The target is a BolA family transcriptional regulator from Rickettsiales.

Target sequence: MHQVIKSNISSIIKDKLQKNLKVIFLDLKDDSHLHIGHNDQAKQGNTHFSLTVAAKEFENINLLSRHKMINAILKQELEIIHALRIKAYTGKEYLNKYDMQKACLQNEDI

Starting binder sequence: MITFKYDENKKTMTLDTGNFAYEAEADTERQGLELNGFLLMLAEEKNGKRARMVFEERKDGVLTKKYVLVPN

Folding the sequences together gives this model.
């Protein structure tokens, strides 16, 4: 080596979601840097994540059921990470939320 | 101690066990409480049912509700 290529929890989470759901959109961000100074492990990454997932299986089921599916898929990974922020949408809901979120951010970029 | 928070402005519930934090969008406090019930069951499996829960609700950063739920 050459560079050592590590499997990380982020890749495992994405793989599990894609294998178990018909994913329309998937974004997983490592937010550990937002907690630097609070926890020394946060400086190394892989502790705090923000998940946005849109999946076909979320159509016509309530919010609780969507979270139950995600928690069942990621049971082992949730034992390892320190924080997970979850946004679980249908494809249509994601498009609506994305447009509204984009409008809010434009007010900050002057 | 397990803390449950709902922020009405952000439409966000947060559960914090001290070792793990779970945050989710919820349009209403009721939806947030439903998620809390499910997540509390999972936390009780990990903590052996000794978890103590604090509920907080905030509006515009101001604490509007706070109470403590204790397991049996």

Every structure and every effect on binding described here came from a prediction model, and should be read as a plausible estimate that no experiment has checked.

The E25F mutant underperformed the starting design in silico by a wide margin. The binder's Glu25, in its third strand, had rested against the target's Lys87 and Tyr89 and formed a hydrogen bond with the tyrosine. With phenylalanine there, the model could not place the binder reliably. A bulky, nonpolar ring may have been a poor match for a site beside a positively charged lysine.

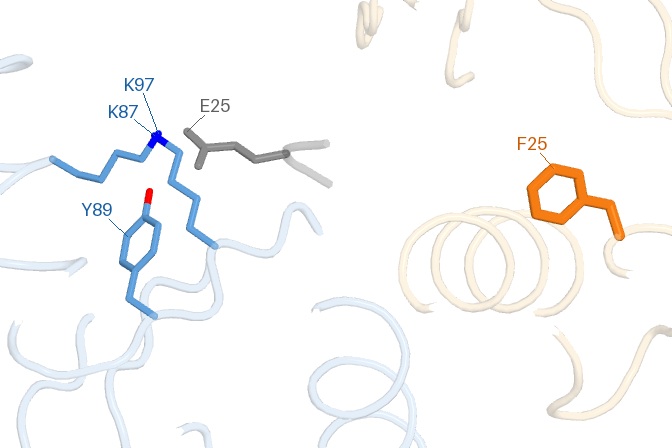
The E25F edit, laid onto the earlier design's pose, near target Lys87, Tyr89 and Lys97, with the old side chain in gray, the new one in orange and target residues in blue. Only one of the repeated predictions is pictured each time, with dashes for its possible hydrogen bonds; only those that persist from model to model count as bonds in the text.

With F38M, the modelled interaction became much weaker. Phe38, on the binder's first helix, had lain against Leu64, Lys68 and Asn71 on a helix of the target, whereas the methionine mutant found no dependable binding position. Methionine is also hydrophobic, but its flexible chain probably could not replace the broad, rigid face of the ring.

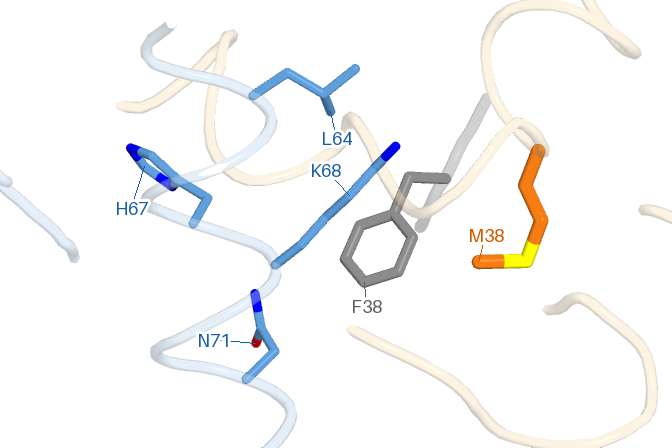
The F38M edit beside target Leu64, His67, Lys68 and Asn71.

F38H, at the same position, also had a large negative predicted effect, and again the arrangement of the complex was uncertain. Histidine kept a flat ring, though a smaller and more polar one. Taken with the methionine result, this suggested that the surface formed by the target's Leu64 and the carbon chain of Lys68 called for both the shape and the nonpolar character of phenylalanine.

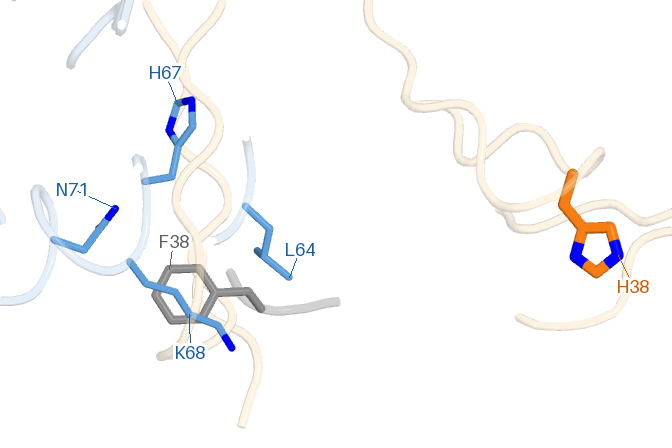
The F38H edit on the earlier design's pose, with target Leu64, His67, Lys68 and Asn71.

The A43L mutant was far more likely to bind, by the model, and became the running best. Position 43 lay in the binder's first helix, and neither alanine nor leucine there made a consistent contact with the target. Nearby, the binder's Leu42 came to rest against the target's Asn71, while the binder's Ala21 lost its contact with the target's Ala83. These small shifts hardly explained so large a gain. Leucine may have filled space within the binder and steadied the helix that faced the target. All subsequent mutants carried this edit.

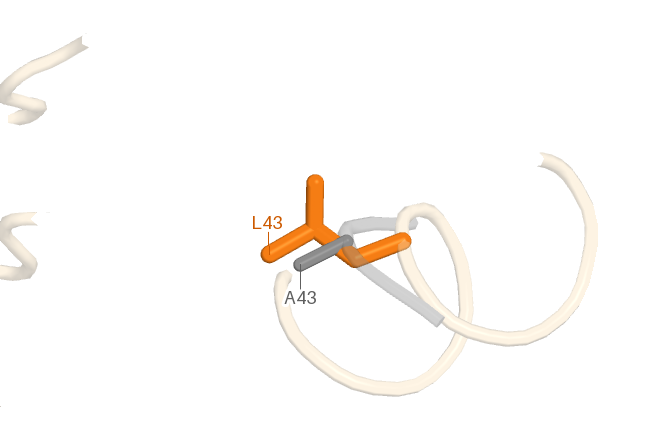
The A43L edit, with no target residue close enough to be drawn.

A26W made the modelled interaction far weaker than that of the running best. Ala26, in the loop after the binder's third strand, had only grazed the target's Leu63, and the tryptophan mutant could not be docked with any certainty. A nearby leucine can look like an invitation to add hydrophobic bulk, but this loop may have had no room for so large a side chain.

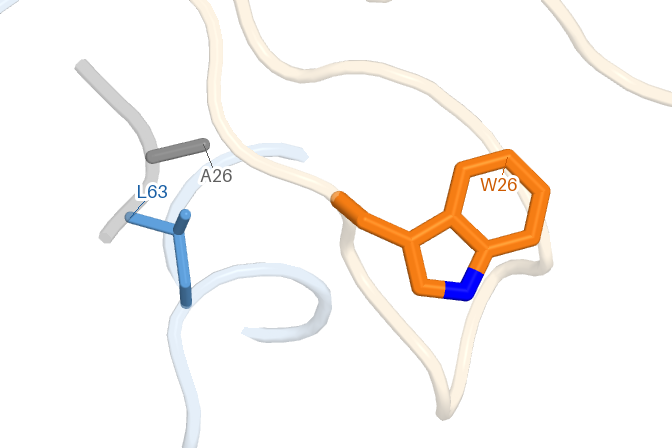
The A26W edit, overlaid on the earlier design's pose, near target Leu63.

The predicted effect of F20V was strongly negative. From a binder loop, Phe20 had reached into a largely hydrophobic patch made of the target's Leu78, Ile81, His82 and Ala83. Valine managed only a faint contact with His82, and the binder's Tyr22 also stopped nestling against the target's Asn71. The short, branched side chain apparently left the patch uncovered and may have disturbed the seating of the adjoining strand.

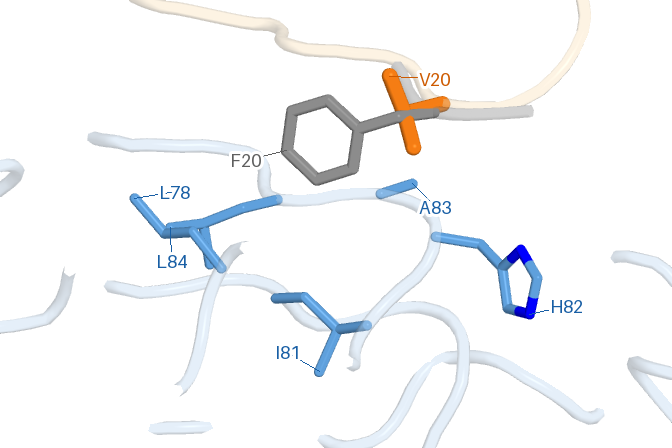
The F20V edit among target Leu78, Ile81, His82, Ala83 and Leu84.

A24M left the binder much less likely to bind, by the model. Ala24, in the third strand, had lightly brushed the target's His67 and Ile86, and methionine in its place gave no trustworthy arrangement of the two proteins. The light contact need not have meant an empty cavity, since a small side chain may have been what let the strand approach the target closely.

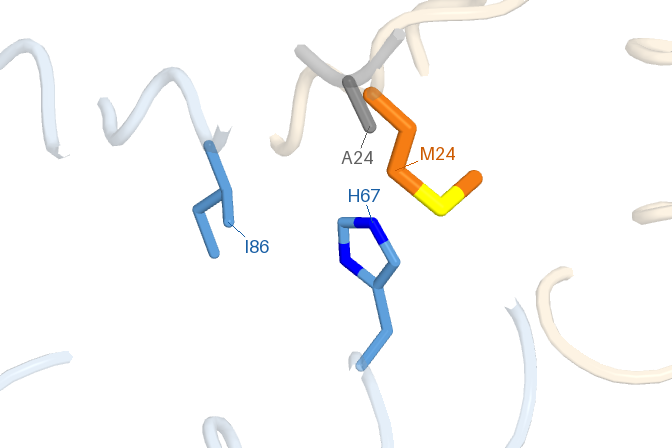
The A24M edit facing target His67 and Ile86.

The E25D mutant performed about as well in silico as the running best, and the edit was not kept. In the running best, Glu25 touched the target's Lys87 and Tyr89, with a hydrogen bond to Tyr89 and a backbone hydrogen bond to Ile86. The shorter aspartate retained only the contact with Lys87, so the other interactions seemed dispensable. Set beside E25F, this suggested that a modestly sized, acidic side chain mattered more here than reaching the tyrosine.

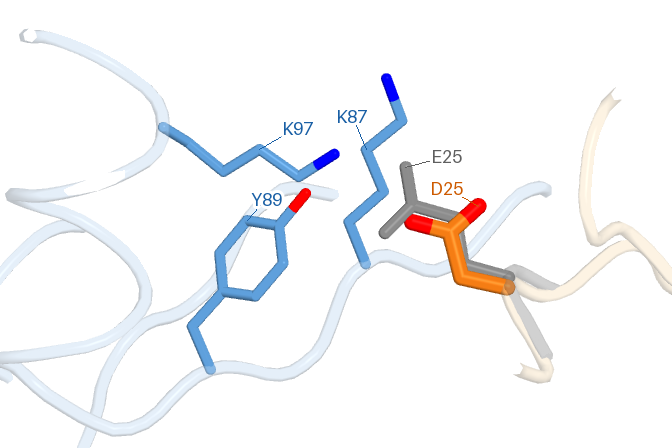
The E25D edit near target Lys87, Tyr89 and Lys97.

With L39Y, the binder underperformed the running best severely in silico. Leu39, on the first helix, had made only glancing contact with the target's Asn71. Tyrosine could in principle have offered that asparagine a hydrogen bond, but the model settled on no reliable complex. The ring may have crowded either the interface or the binder's own core.

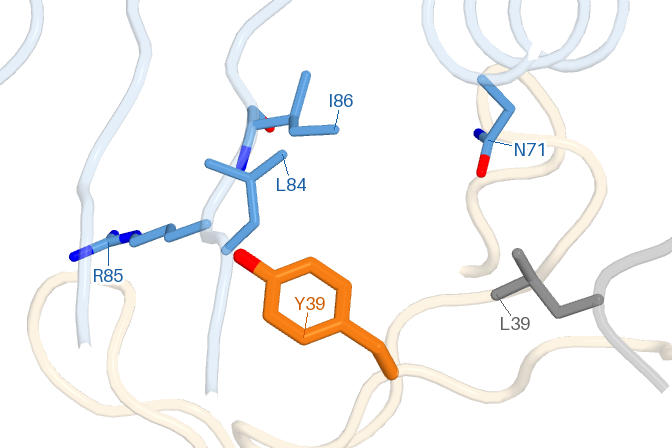
The L39Y edit placed on the earlier design's pose, with target Asn71, Leu84, Arg85 and Ile86.

A21M left the modelled interaction essentially unchanged and was not carried forward. The binder's Ala21 formed backbone hydrogen bonds with the target's His82 and Leu84, helping to pair the third strand with a target strand. Methionine preserved those bonds and added a contact with the target's Ala83. The position seemed to contribute mainly through its backbone, which would explain why a longer side chain was tolerated without benefit.

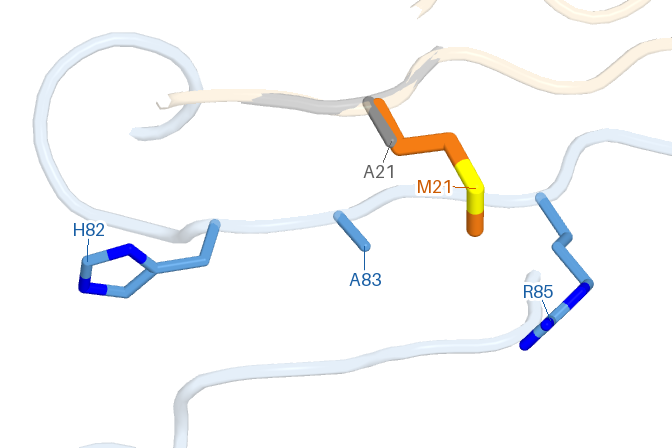
The A21M edit alongside target His82, Ala83 and Arg85.

For L39F, the predicted effect was large and negative. The binder's slight contact with the target's Asn71 through Leu39 gave way to a complex that the model could not define with confidence. Because phenylalanine and tyrosine fared alike, the tyrosine hydroxyl was unlikely to have been the problem. The rigid aromatic bulk they share was the more probable cause.

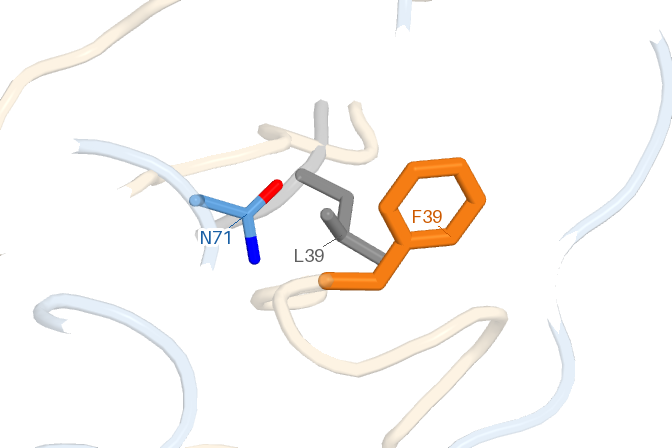
The L39F edit, superimposed on the earlier design's pose, next to target Asn71.

The F20S mutant plainly underperformed the running best in silico. Serine stayed against the target's His82 but gave up the contacts that Phe20 had made with Leu78, Ile81 and Ala83. Farther along the binder, Glu25 lost its contact with the target's Lys87. As with valine, a short side chain apparently could not cover the hydrophobic patch. Serine nevertheless cost less than valine did, a difference that the contacts did not clearly explain.

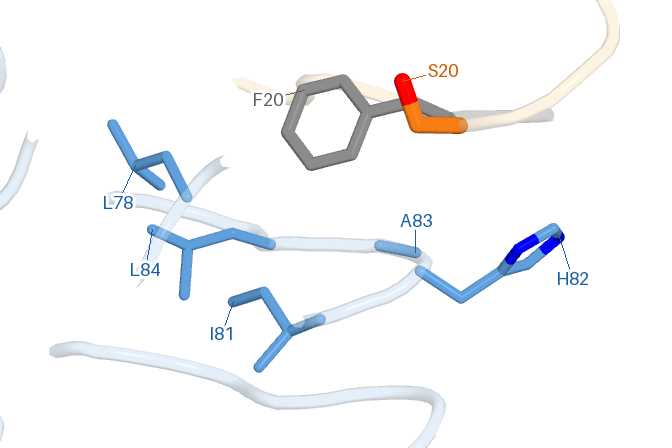
The F20S edit with target Leu78, Ile81, His82, Ala83 and Leu84.

F20L made the binder neither more nor less likely to bind, by the model, so phenylalanine stayed. Leucine no longer reached the target's Leu78 but still lay against Ile81, His82 and Ala83. Elsewhere, the binder's Ala21 regained contact with the target's Ala83, and the binder's Leu35 lost touch with the target's Leu63 and Leu64. Together, the edits at position 20 pointed to a need for a hydrophobic side chain long enough to span most of the patch, with or without a ring.

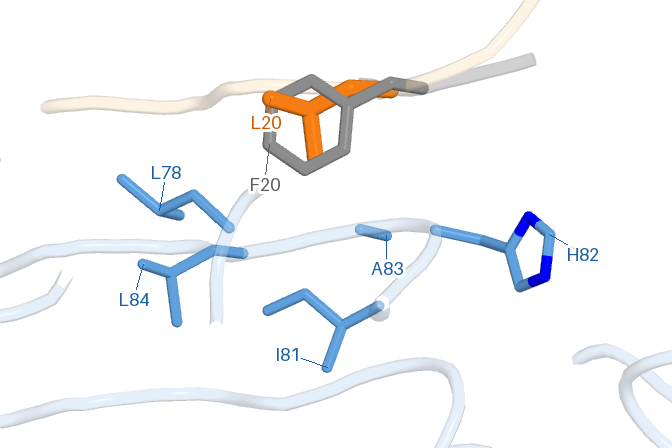
The F20L edit against target Leu78, Ile81, His82, Ala83 and Leu84.

The modelled interaction weakened sharply with A24F. Where the binder's Ala24 had skimmed the target's His67 and Ile86, phenylalanine pressed against His67 alone. The binder's Lys46 gained a contact with the target's Glu79, while its Leu35 lost the one with the target's Leu63. New contacts thus did not guarantee a better prediction. Like methionine before it, phenylalanine was probably too large for this position and may have shifted the binder on the target's surface.

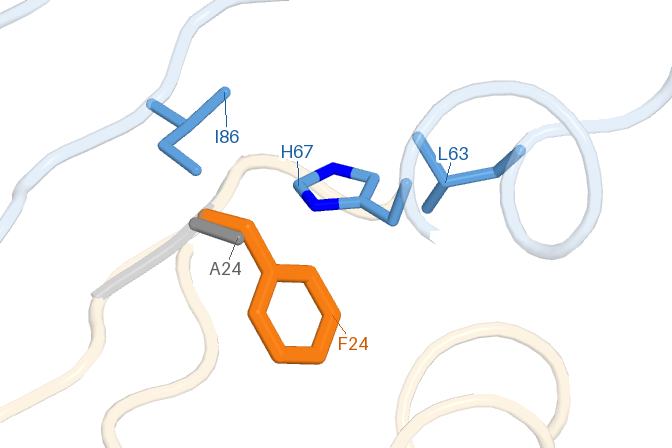
The A24F edit near target Leu63, His67 and Ile86.

The L42F mutant was far less likely to bind, by the model, than the running best. Leu42, on the binder's first helix, had rested against the target's Asn71, and with phenylalanine no credible binding position emerged. The result echoed those at position 39, one helical turn away, and suggested that this stretch of helix had little room for additional rings.

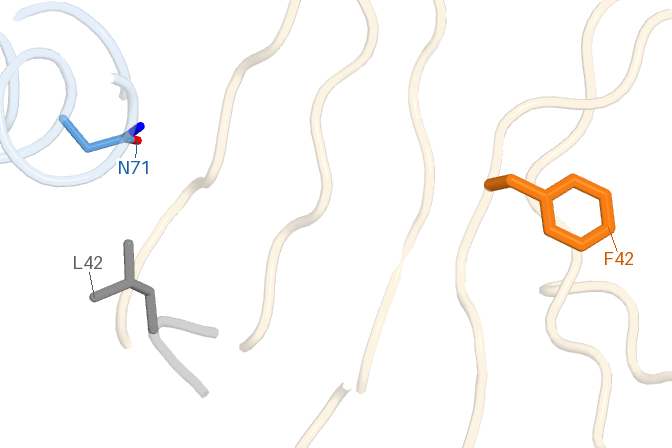
The L42F edit on the earlier design's pose, beside target Asn71.

The Y22F mutant outperformed the running best in silico by a wide margin and took its place. Tyr22, in the binder's third strand, had formed hydrogen bonds with the target's His67 and Asn71 while lying against both of them and Ile86. Phenylalanine, lacking the hydroxyl, kept only the close contacts with His67 and Ile86. The binder's Phe20 now also reached the target's Leu84, and its Ala21 touched Ala83 again, although its Leu42 no longer rested on Asn71.

A buried hydroxyl must shed its water, and its hydrogen bonds repay that cost only when their geometry is good. Removing this one may have let the ring and the neighboring strand settle more snugly. Y22F was carried forward together with A43L.

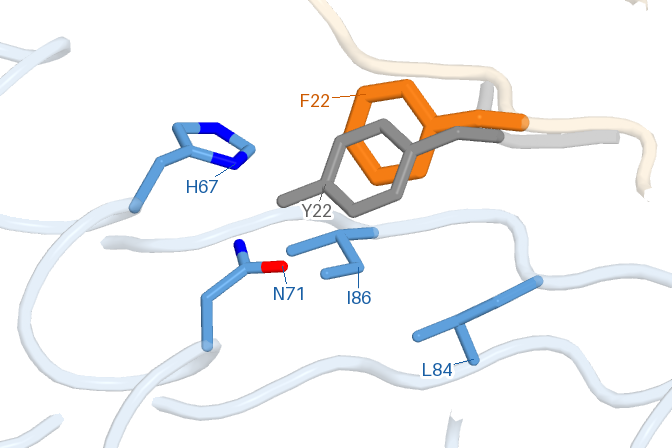
The Y22F edit among target His67, Asn71, Leu84 and Ile86.

K10E had a negligible predicted effect against the new running best and was not retained. Position 10 lay in a binder loop, where neither lysine nor glutamate engaged the target in any lasting way. The binder's Phe20 lost its contact with the target's Leu84, at no evident cost. The reversed charge was presumably too far from the interface to matter.

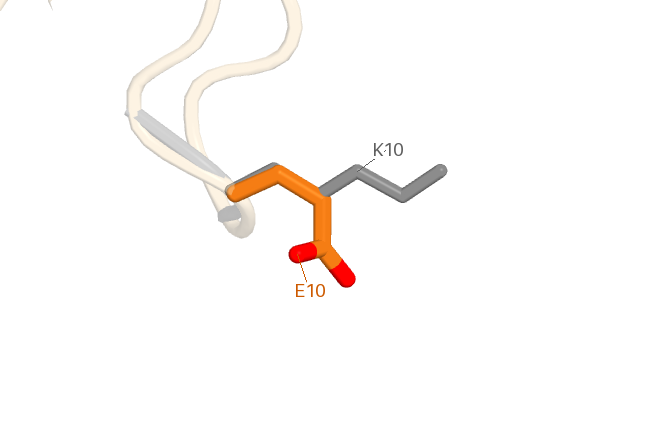
The K10E edit, with no target residue near enough to appear.

With K65L, the modelled interaction stayed about as strong as before, and the running best stood. The binder's Lys65, in its fifth strand, had no persistent contact with the target, and leucine made none either. Unlike A43L, this introduction of leucine away from the target seemed to do nothing for the binding surface.

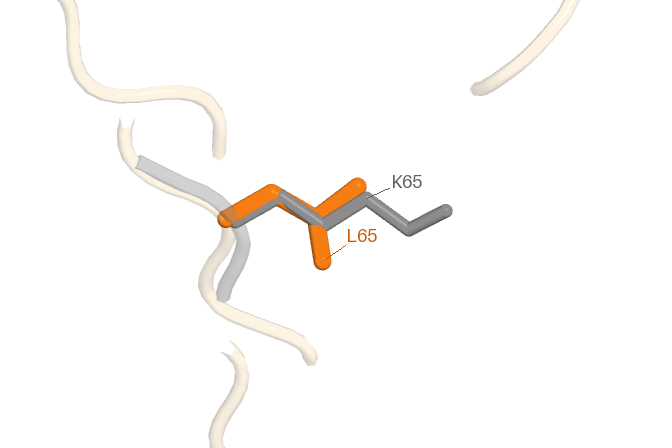
The K65L edit, which has no target residue within drawing range.

The K49M mutant roughly matched the running best in silico and was not kept. Position 49 sat in a binder loop and stayed clear of the target with either side chain. Methionine preserved much of the length of lysine while removing its charge, which apparently played little part in recognition.

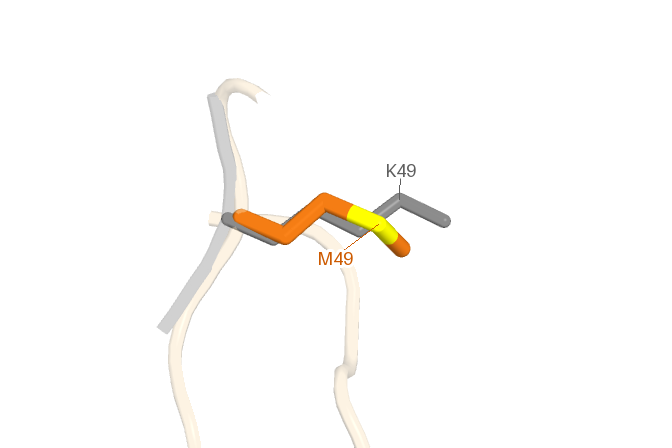
The K49M edit, with no target residue close enough to be shown.

The best design overall combined A43L and Y22F. It far outperformed the starting design in silico, and the model was confident in its interface.

Final binder sequence: MITFKYDENKKTMTLDTGNFAFEAEADTERQGLELNGFLLMLLEEKNGKRARMVFEERKDGVLTKKYVLVPN

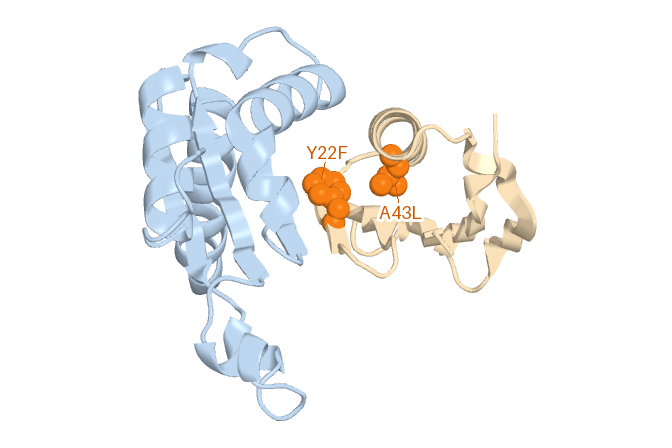
The whole final complex, with the target in pale blue, the binder in pale orange and the side chains that differ from the start, Phe22 and Leu43, as orange spheres.

The predictions favored a binder that paired a strand with the target's strand and laid a helix against the target's helix. The binder's Ala21 and Glu23 supplied the backbone hydrogen bonds, to the target's His82, Leu84 and Ile86, and Glu23 added a salt bridge to Arg85. On the binder's helix, Gln31 touched the target's Leu63, Leu35 covered Leu63, Leu64 and His67, and Lys46 formed a salt bridge with Glu79. None of Glu23, Gln31, Leu35 or Lys46 was varied, so their individual importance remained untested.

Among the binder's side chains, the model preferred a large hydrophobic residue, phenylalanine or leucine, at position 20 for the patch around the target's Ile81 and Ala83. It favored phenylalanine over tyrosine at position 22, against the target's His67 and Ile86, and phenylalanine at position 38, against Leu64, Lys68 and Asn71. Either acidic residue served at position 25, beside the target's Lys87, and leucine was preferred to alanine at position 43, probably for internal support.

The predictions argued against short side chains at binder position 20, methionine or histidine at 38, added bulk at 24 and 26, and aromatic rings at 25, 39 and 42. The edits tried at 10, 21, 49 and 65 made little difference. Overall, they favored well-fitted nonpolar side chains around a paired backbone, with small residues left in place where space appeared tight.